# A minibinder against a Dialister lecithin retinol acyltransferase family protein: design review

The target is a lecithin retinol acyltransferase family protein from Dialister, possibly one domain of it.

Target sequence: MAIGKKKVHPGDILVVERRDKLYFHYAVYVGNGRIIHYASDTGDWGEHIYIHEASLKEFTHDVPVIKICTFPEDSTLPGYHLYSAEETVERARSRLGEEKYDLFFNNCEHFAVWCKTNISNSRQIPNIFRGTAANPIIQLCKSQIIPTFHL

Starting binder sequence: MSKKFEGPMQLVDDSIFEVSNVKIDAENKTLSADVKLTYKDGTIVSESASGTVDVDKGEAKLEPSENASKKMKLLTEDIGQHIARRYKYLLKQ

The two are predicted to dock like this:
Amino acid sequence: MAIGKKKVHPGDILVVERRDKLYFHYAVYVGNGRIIHYASDTGDWGEHIYIHEASLKEFTHDVPVIKICTFPEDSTLPGYHLYSAEETVERARSRLGEEKYDLFFNNCEHFAVWCKTNISNSRQIPNIFRGTAANPIIQLCKSQIIPTFHL
Amino acid sequence: MSKKFEGPMQLVDDSIFEVSNVKIDAENKTLSADVKLTYKDGTIVSESASGTVDVDKGEAKLEPSENASKKMKLLTEDIGQHIARRYKYLLKQ
């Protein structure tokens, strides 16, 4: 039976819920059951946070579903560009091993979104968006829910 | 040292969590921060959180007010632990 078992494709931005459905963790799917994310080796946050490749199984941590975040073709945000699947994977790989000396607690979101759209929630966003809107690009992201046991 | 807790974090229930004004005194083992939740209906809850930190161990206890919601307490606890672990790592560099 040819079933749509592969519901994730390279270049997809994957999102899982953490801490009893309190906050999200983000990654870029790069194919063959592998992801690239900005996280520690032992969890989403921790001592050594850097961009590295990990298994999709480690990323999901037995949660029942994942979400795929999709973005619009156009946006008025300065610098916005929707990259192709292949380009998104190439962007993720280009930053393997990167780490920053800072206390940035949502690195995983900023990295994954940048891979797909060129937008970061930090220093690339004009200060006018920081006052009342959290991250305009997050509000444009639409999620599709995929049961993890079919991956 | 510049604090780099930039950009709010959107939560699963569409509320927004923000951390600012992070202060660490490694010698006196104190940690404080301002935390803010903005709910989907526009309600804003702001708190000053404070507590202890042991940078050498990468451990912290950061708490908002006793009357804070369970959600605010969990988020503040997690951010405190993250801050402590990051400082421990950064000092080794």

Structures and outcomes alike are computed, and no effect on binding described here has been tested in the laboratory.

## The middle of strand 2 and the end of the helix

Trial 1 makes two mutations in the starting design: Pro8 to Ala in strand 2 and Arg86 to Met in the helix. The pair ranks higher and becomes the best design so far. Pro8 rests against the target's Ala134, whereas Ala8 forms a hydrogen bond through its backbone to the target's Asn106. Losing proline's rigid ring may help here. Met86 gives up the hydrogen bonds Arg86 made to the backbone of Glu47, Lys100 and Asp102, and only grazes Ile49. The two effects are not separated.

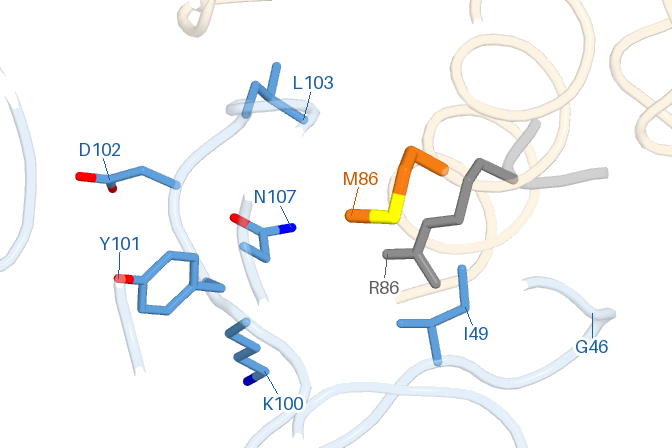
Close-up of Arg86 to Met, with the old side chain in gray, the new one in orange and target residues including Gly46, Ile49, Lys100 and Asp102 in blue. The close-ups each come from a single predicted structure, whose polar contacts are dashed; a bond that most other predictions lack is treated as absent in the text.

Trial 2 adds Gln10 to Val in strand 2 and Leu90 to Met near the end of the helix. By the model this version is more likely to bind, and both mutations are carried forward. Gln10 sits against the target's Ile138; Val10 lies along Arg123 and Arg130 instead, where Ala8 and Ile16 also gain contact with Arg123. Met90 touches Tyr101 rather than Leu103. Valine has no polar group needing a partner, which may suit position 10, though Met90 could share the credit.

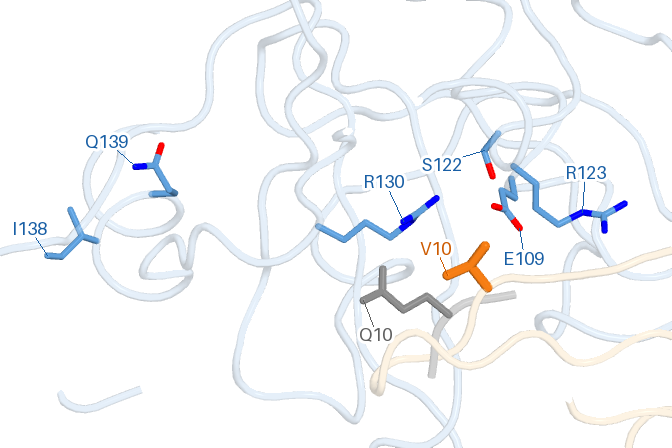
Close-up of Gln10 to Val, with target residues Glu109, Ser122, Arg123, Arg130 and Ile138 drawn.

## The first strands and the helix residue Arg85

Trial 3 combines Glu6 to Leu, at the start of strand 2, with Arg85 to Asn on the helix. It ranks far lower, so the best design so far stays as it was. Before the change, Glu6 only brushes the target's Phe104 and Phe105, while Arg85 lies over Gly46 and Glu47. Afterward the model cannot settle on a docked arrangement, so there are no new contacts to interpret, and the pair alone does not show which mutation matters.

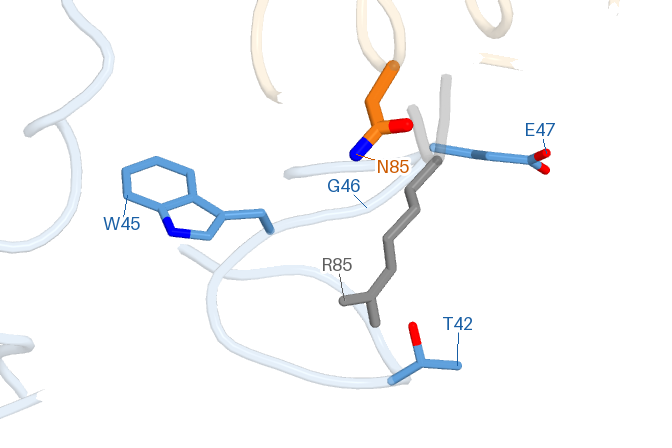
Close-up of Arg85 to Asn, with target residues Thr42, Trp45, Gly46 and Glu47 drawn.

Trial 4 changes Lys4 to Trp in the loop before strand 2 and Ile16 to Gln in strand 3. The result is inferior by the score and is not kept. Trp4 lies against the target's Tyr101, a firmer contact than Lys4 had with Tyr101 and Phe104. On the other side, Gln16 loses Ile16's hold on Arg123, and Ala8 and Val10 lose contacts with Arg123 and Arg130 respectively. Replacing a nonpolar side chain with a polar one may weaken that side, but the mutations were made together.

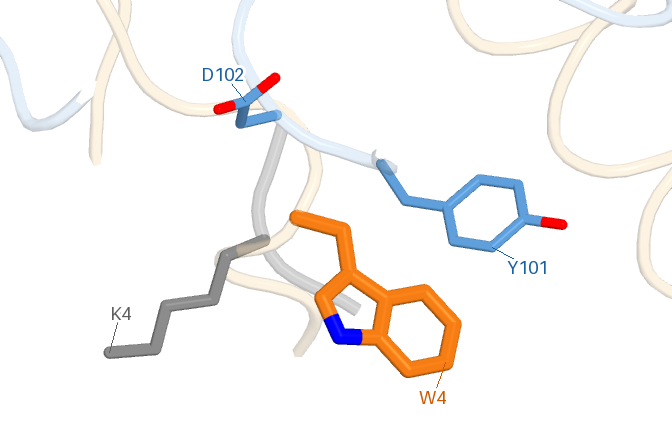
Close-up of Lys4 to Trp, with the old binder laid onto the new pose and target residues Tyr101 and Asp102 drawn.

Trial 5 makes a single mutation, Glu6 to Leu. It ranks far lower, and Glu6 stays. As in trial 3, the model finds no dependable placement against the target, so this mutation is enough to upset the prediction in this background, where residue 86 is Met. Leucine should in principle suit the nearby Phe104 and Phe105, and the contacts do not explain the failure.

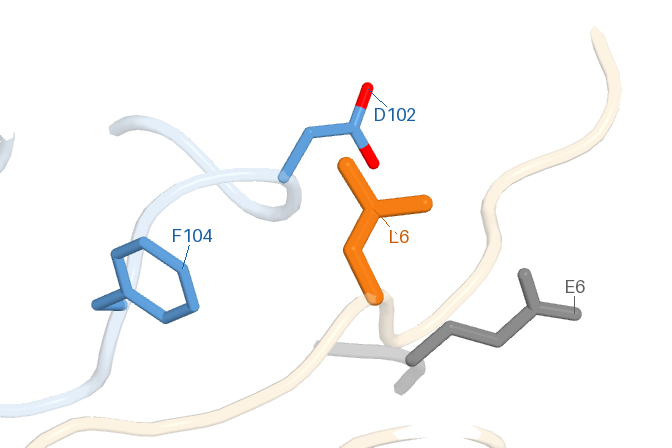
Close-up of Glu6 to Leu, with target residues Asp102 and Phe104 drawn.

## The helix face and the strands beside it

Trial 6 places Trp at Lys71, near the start of the helix, and Lys at Tyr89, near its end. By the model the pair is much less likely to bind, and neither mutation is kept. Trp71 still rests on the target's Leu22, as Lys71 did. Lys89 keeps contact with His48 and Tyr101 but loses Glu47 and the hydrogen bonds Tyr89 made to His48 and Glu99. Losing the aromatic ring and its hydroxyl may be costly; contacts to Arg123 and Arg130 from the strands also disappear.

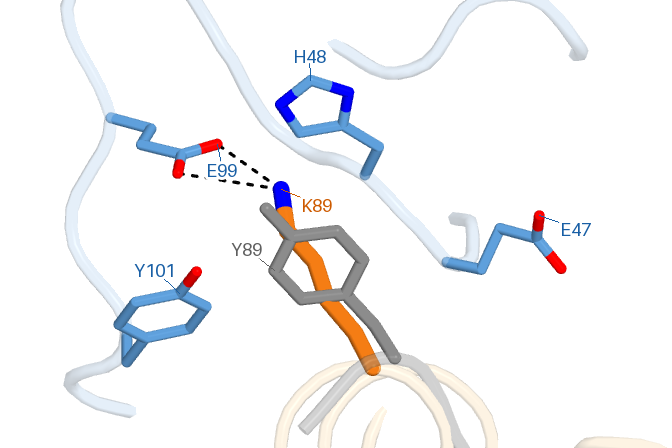
Close-up of Tyr89 to Lys, with the old binder laid onto the new pose and target residues Glu47, His48, Glu99 and Tyr101 drawn.

Trial 7 joins four mutations: Lys3 to His in strand 1, Glu6 to Leu, Arg85 to Asn, and Met86 back to Arg. The set ranks higher and becomes the best design so far, with all four carried forward. His3 now lies against the target's Leu103. Asn85 keeps Gly46 and Glu47 and adds a side-chain hydrogen bond to the backbone of Trp45. Arg86 regains its hydrogen bonds to the backbone of Glu47, Lys100 and Asp102, and the binder's Lys88 gains a salt bridge with Glu47. Arginine's long, polar side chain probably helps, but His3 and Arg86 arrive together, so neither can be named as what makes Leu6 tolerable.

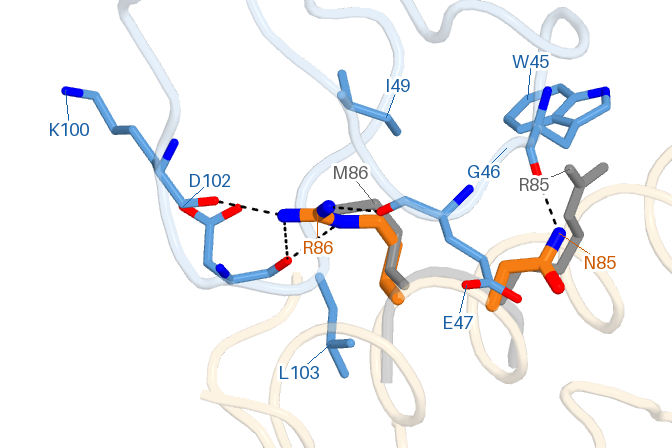
Close-up of Met86 to Arg and Arg85 to Asn, with target residues Trp45, Gly46, Glu47, Ile49, Lys100 and Asp102 drawn.

Trial 8 tests Leu6 to Phe and Ala8 to Gln in strand 2, with Glu77 to Leu and Asp78 to Asn on the helix. The combination is far inferior by the score and is dropped. Phe6 makes a fuller contact with the target's Phe104, and Gln8 keeps the backbone hydrogen bond to Asn106. The helix loses more: Glu77 and Asp78 both form salt bridges with the target's Arg19, while Leu77 touches nothing steadily and Asn78 keeps only a hydrogen bond. Removing negative charge opposite an arginine is the likeliest harm, though not an isolated one.

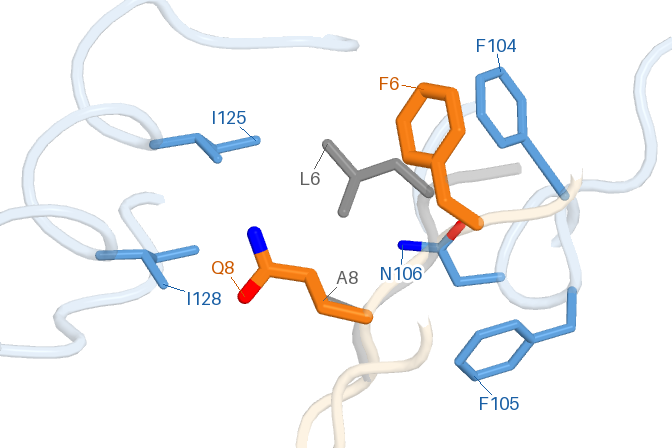
Close-up of Ala8 to Gln and Leu6 to Phe, with the old binder laid onto the new pose and target residues Phe104, Phe105, Asn106, Ile125 and Ile128 drawn.

Trial 9 changes Phe5 to Gly, Ile16 to Trp, His82 to Glu and Tyr87 to Ala. It ranks far lower, and the best design so far is unchanged. Phe5 normally lies against the target's Leu103, Phe104 and Phe105. His82 touches Trp45 and Phe105 and makes side-chain hydrogen bonds to the backbone of Leu103 and Phe104. With all four changed, no docked arrangement can be trusted. Stripping Phe5's aromatic ring plausibly hurts, but the blame cannot be divided.

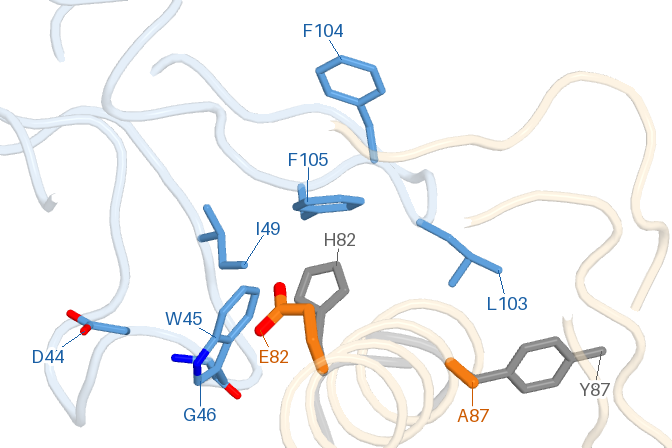
Close-up of His82 to Glu and Tyr87 to Ala, with the variant laid onto the earlier design's pose and target residues Trp45, Leu103, Phe104 and Phe105 among those drawn.

Trial 10 makes two mutations on the helix, Lys71 to Arg and Arg86 to Gln. By the model this design is much less likely to bind, and it is set aside. Arg71 touches the target's Leu22 more weakly than Lys71. Gln86 still bonds to the backbone of Glu47 and adds Gly46, but no longer reaches Lys100 or Asp102. Glutamine is shorter and uncharged, which may account for part of the drop. Neighboring contacts from Leu75, Met90 and Gln93 are lost too.

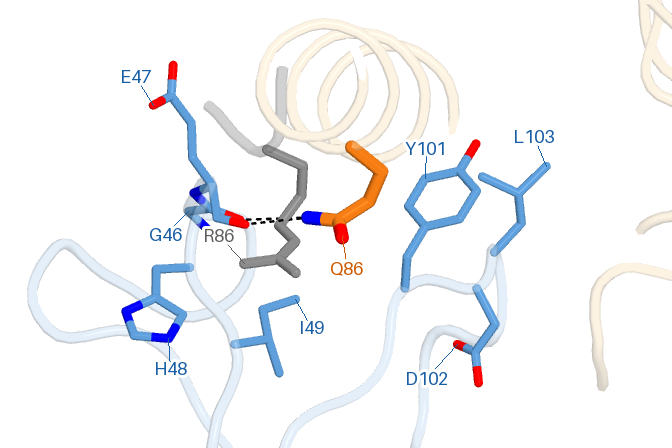
Close-up of Arg86 to Gln, with target residues Gly46, Glu47, His48, Ile49, Tyr101 and Asp102 among those drawn.

Trial 11 changes Leu74 to Trp and His82 to Met, both on the helix. The pair ranks lower and is not kept. Trp74 lies more fully on the target's Arg19 and Leu22 than Leu74 did. Met82 keeps Trp45 and Phe105 but cannot replace His82's hydrogen bonds to the backbone of Leu103 and Phe104, a plausible cost of a nonpolar side chain. Asp78 also loses its hydrogen bond to Tyr23, so the larger Trp74 may share the blame.

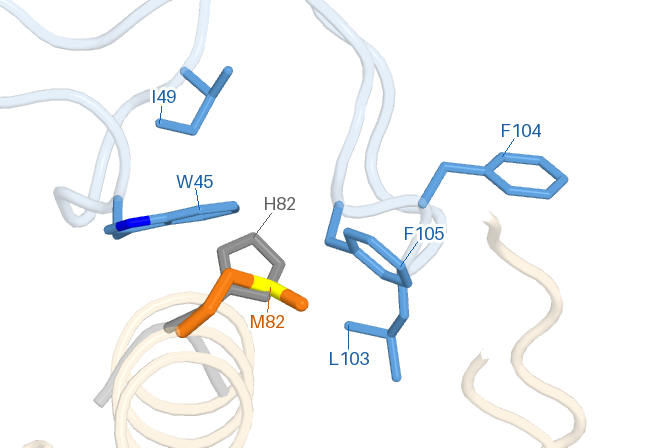
Close-up of His82 to Met, with target residues Trp45, Ile49, Leu103, Phe104 and Phe105 drawn.

## Strand 2 and the helix end, revisited

Trial 12 makes one mutation, Ala8 to Val in strand 2. It is superior by the score and becomes the best design so far. Val8 keeps the backbone hydrogen bond to the target's Asn106, adds one to His110, and rests against Ser122. Nearby, Leu6 pairs backbone to backbone with Phe105, Phe5 reaches Arg123 and Val10 meets Pro126. Because nothing else changes, the gain belongs to valine, probably through its larger nonpolar side chain.

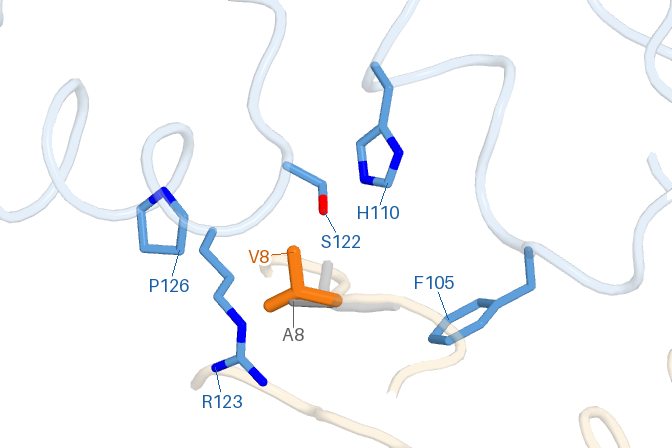
Close-up of Ala8 to Val, with the old binder laid onto the new pose and target residues Phe105, His110, Ser122, Arg123 and Pro126 drawn.

Trial 13 changes Val10 to His in strand 2, with Ile83 to Phe, Arg86 to Gln and Tyr89 to Trp on the helix. The set is less likely to bind, by the model, and Val10 and the original helix residues remain. His10 gains hydrogen bonds to the target's Glu109, and Phe83 settles against Leu103. Against that, Gln86 again loses the backbone of Lys100 and Asp102, and Trp89 loses Tyr101 and the hydrogen bond to Glu99. Trp lacks tyrosine's hydroxyl, a possible part of the loss.

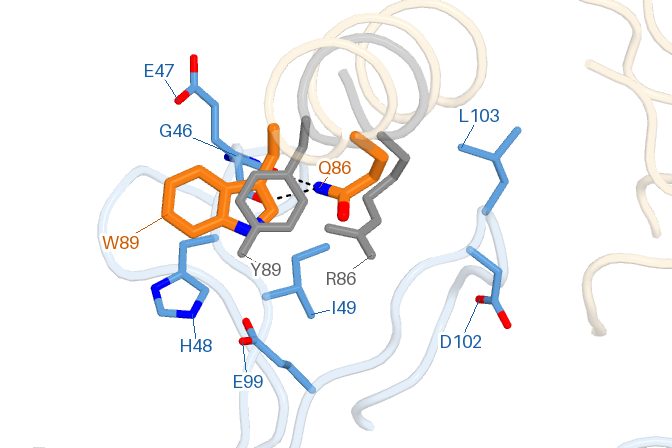
Close-up of Arg86 to Gln and Tyr89 to Trp, with target residues Gly46, Glu47, His48, Glu99 and Asp102 among those drawn.

Trial 14 combines Leu6 to Phe, His82 to Val, Asn85 to Lys and Met90 to Tyr. It ranks far lower and is rejected. The whole binder shifts on the target. Phe6 loses the backbone pairing with Phe105, Val82 lacks His82's hydrogen bonds, Lys85 gives up Gly46, and Tyr90 trades Asp102 and Leu103 for His48. Bulkier side chains at 6 and 90 may force the shift, but the trial cannot say which mutation drives it.

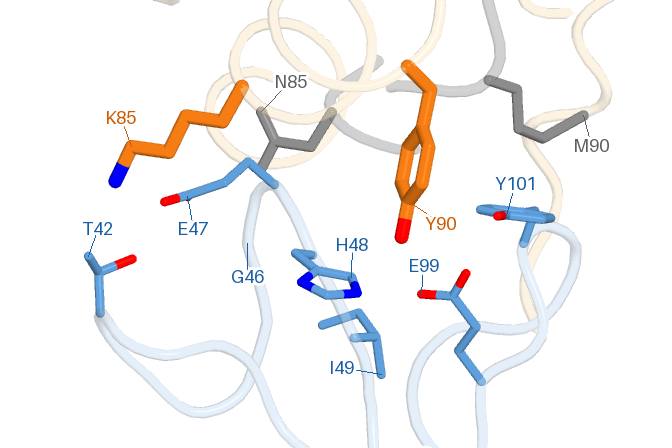
Close-up of Met90 to Tyr and Asn85 to Lys, with target residues Gly46, Glu47, His48, Glu99 and Tyr101 among those drawn.

## Strand 3, the Val12 loop and the outer helix

Trial 15 changes Ile16 to Leu in strand 3 and Lys88 to Gln on the helix. The pair is far inferior by the score, and both original residues stay. Ile16 rests against the target's Pro126, and Lys88 forms a salt bridge with Glu47. The variant has no docked arrangement the model can trust. Glutamine cannot supply the positive charge, but that alone does not explain so complete a loss.

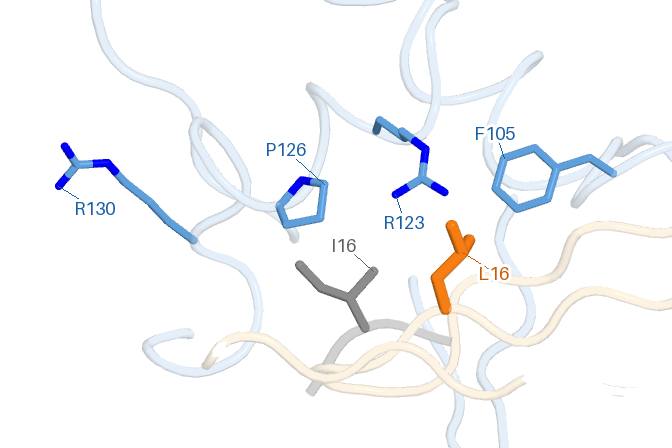
Close-up of Ile16 to Leu, with target residues Phe105, Arg123, Pro126 and Arg130 drawn.

Trial 16 makes four mutations: Val10 to Leu, Val12 to Gly in the loop after strand 2, Ile79 to Tyr and Lys88 to His. It ranks far lower and is not carried forward. Val12 lies across the target's Glu17, Lys21, Leu22, Tyr23 and Phe24; Gly12 keeps only the backbone pairing with Leu22, as expected without a side chain. Leu10 moves from Pro126 to Ile138, and His88 loses the salt bridge with Glu47. Tyr79 gains a hydrogen bond to the backbone of Leu103, which does not rescue the set.

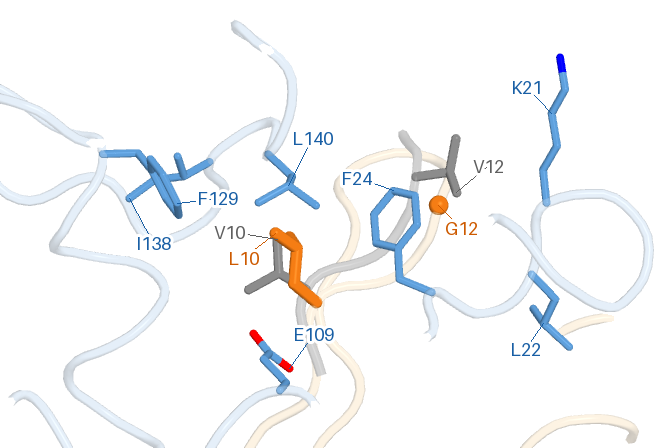
Close-up of Val12 to Gly and Val10 to Leu, with target residues Lys21, Leu22, Phe24, Glu109 and Ile138 among those drawn.

Trial 17 tests Leu6 to Tyr, Glu77 to Asp, Ile83 to Val and Lys88 to Arg. By the model it is much less likely to bind, so the best design so far holds. Asp77 and Arg88 preserve their salt bridges with the target's Arg19 and Glu47, and Val83 grazes Leu103 as Ile83 did. Tyr6 differs most: it leaves Leu103 and Phe105 for Arg123 and loses the backbone pairing. Its size and polarity may fit poorly there, though the other mutations are not cleared.

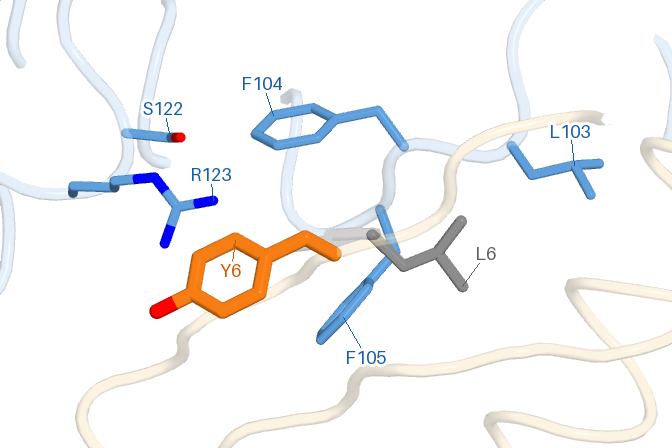
Close-up of Leu6 to Tyr, with target residues Leu103, Phe104, Phe105, Ser122 and Arg123 drawn.

Trial 18 makes a single mutation, Tyr87 to Leu on the helix. It ranks far lower, and Tyr87 stays. Leu87 actually makes a fuller contact with the target's Leu103 than Tyr87 does, and Asn85 gains a hydrogen bond to the backbone of Trp45. The only recorded loss is Phe17's contact with Phe105. These contacts do not explain so large a drop.

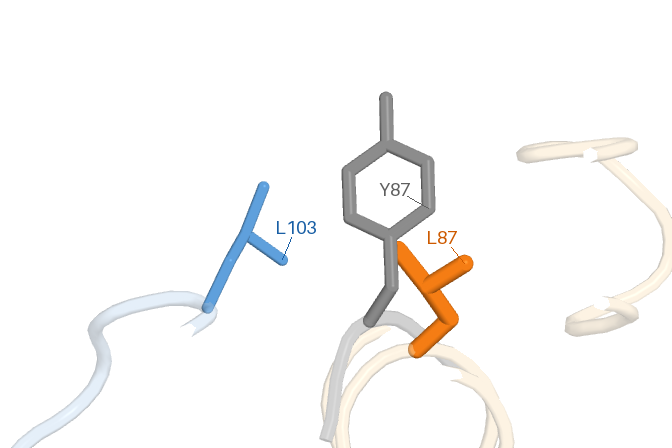
Close-up of Tyr87 to Leu, with target residue Leu103 drawn.

## The final design

The overall best is the design from trial 12, which ranks far higher than the start. It carries His3, Leu6, Val8, Val10, Asn85 and Met90, with Arg86 restored.

Final binder sequence: MSHKFLGVMVLVDDSIFEVSNVKIDAENKTLSADVKLTYKDGTIVSESASGTVDVDKGEAKLEPSENASKKMKLLTEDIGQHIANRYKYMLKQ

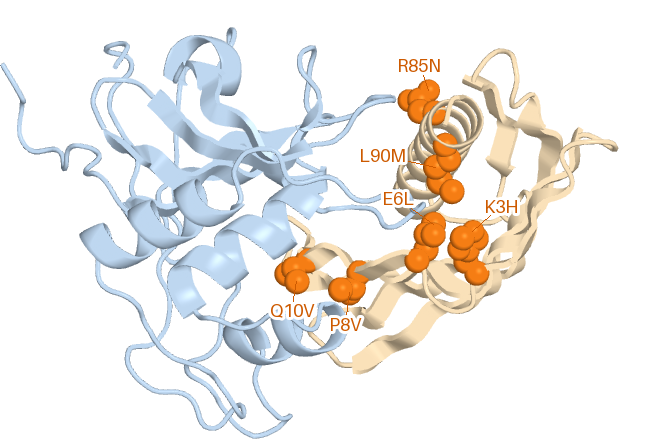
The whole final complex, with the target in pale blue, the binder in pale orange and the side chains that differ from the start as orange spheres.

## What this target wants from a binder

The predictions favor a small nonpolar strand 2 beside a polar, charged helix. Position 8 offers the clearest lesson: valine beats alanine on its own. Valine is also the best residue found at position 10, and histidine and leucine there appear only in losing sets. Position 6 depends on context: leucine fails alone beside Met86 but belongs to the winning set with His3 and Arg86, while Phe and Tyr appear only in losing sets. Ile16 and Val12 are best left alone on present evidence.

On the helix, keep acids at 77 and 78 facing the target's Arg19, and Lys88 facing Glu47. Charge may not be sufficient at 88, since arginine keeps the bridge in a losing set. His82 and Arg86 reach the target's backbone around Glu47 and Lys100 to Phe104; every replacement of His82 loses, always in company. Arg86 is favored over glutamine, yet methionine once sat in a winning pair, so its value remains uncertain. Keep Tyr89, whose ring and hydroxyl both find partners, and Tyr87, whose replacement by leucine fails alone for reasons the contacts do not show.

Avoid bulky aromatics at position 6, loss of charge opposite Arg19 and Glu47, and judging a mutation by added contact alone.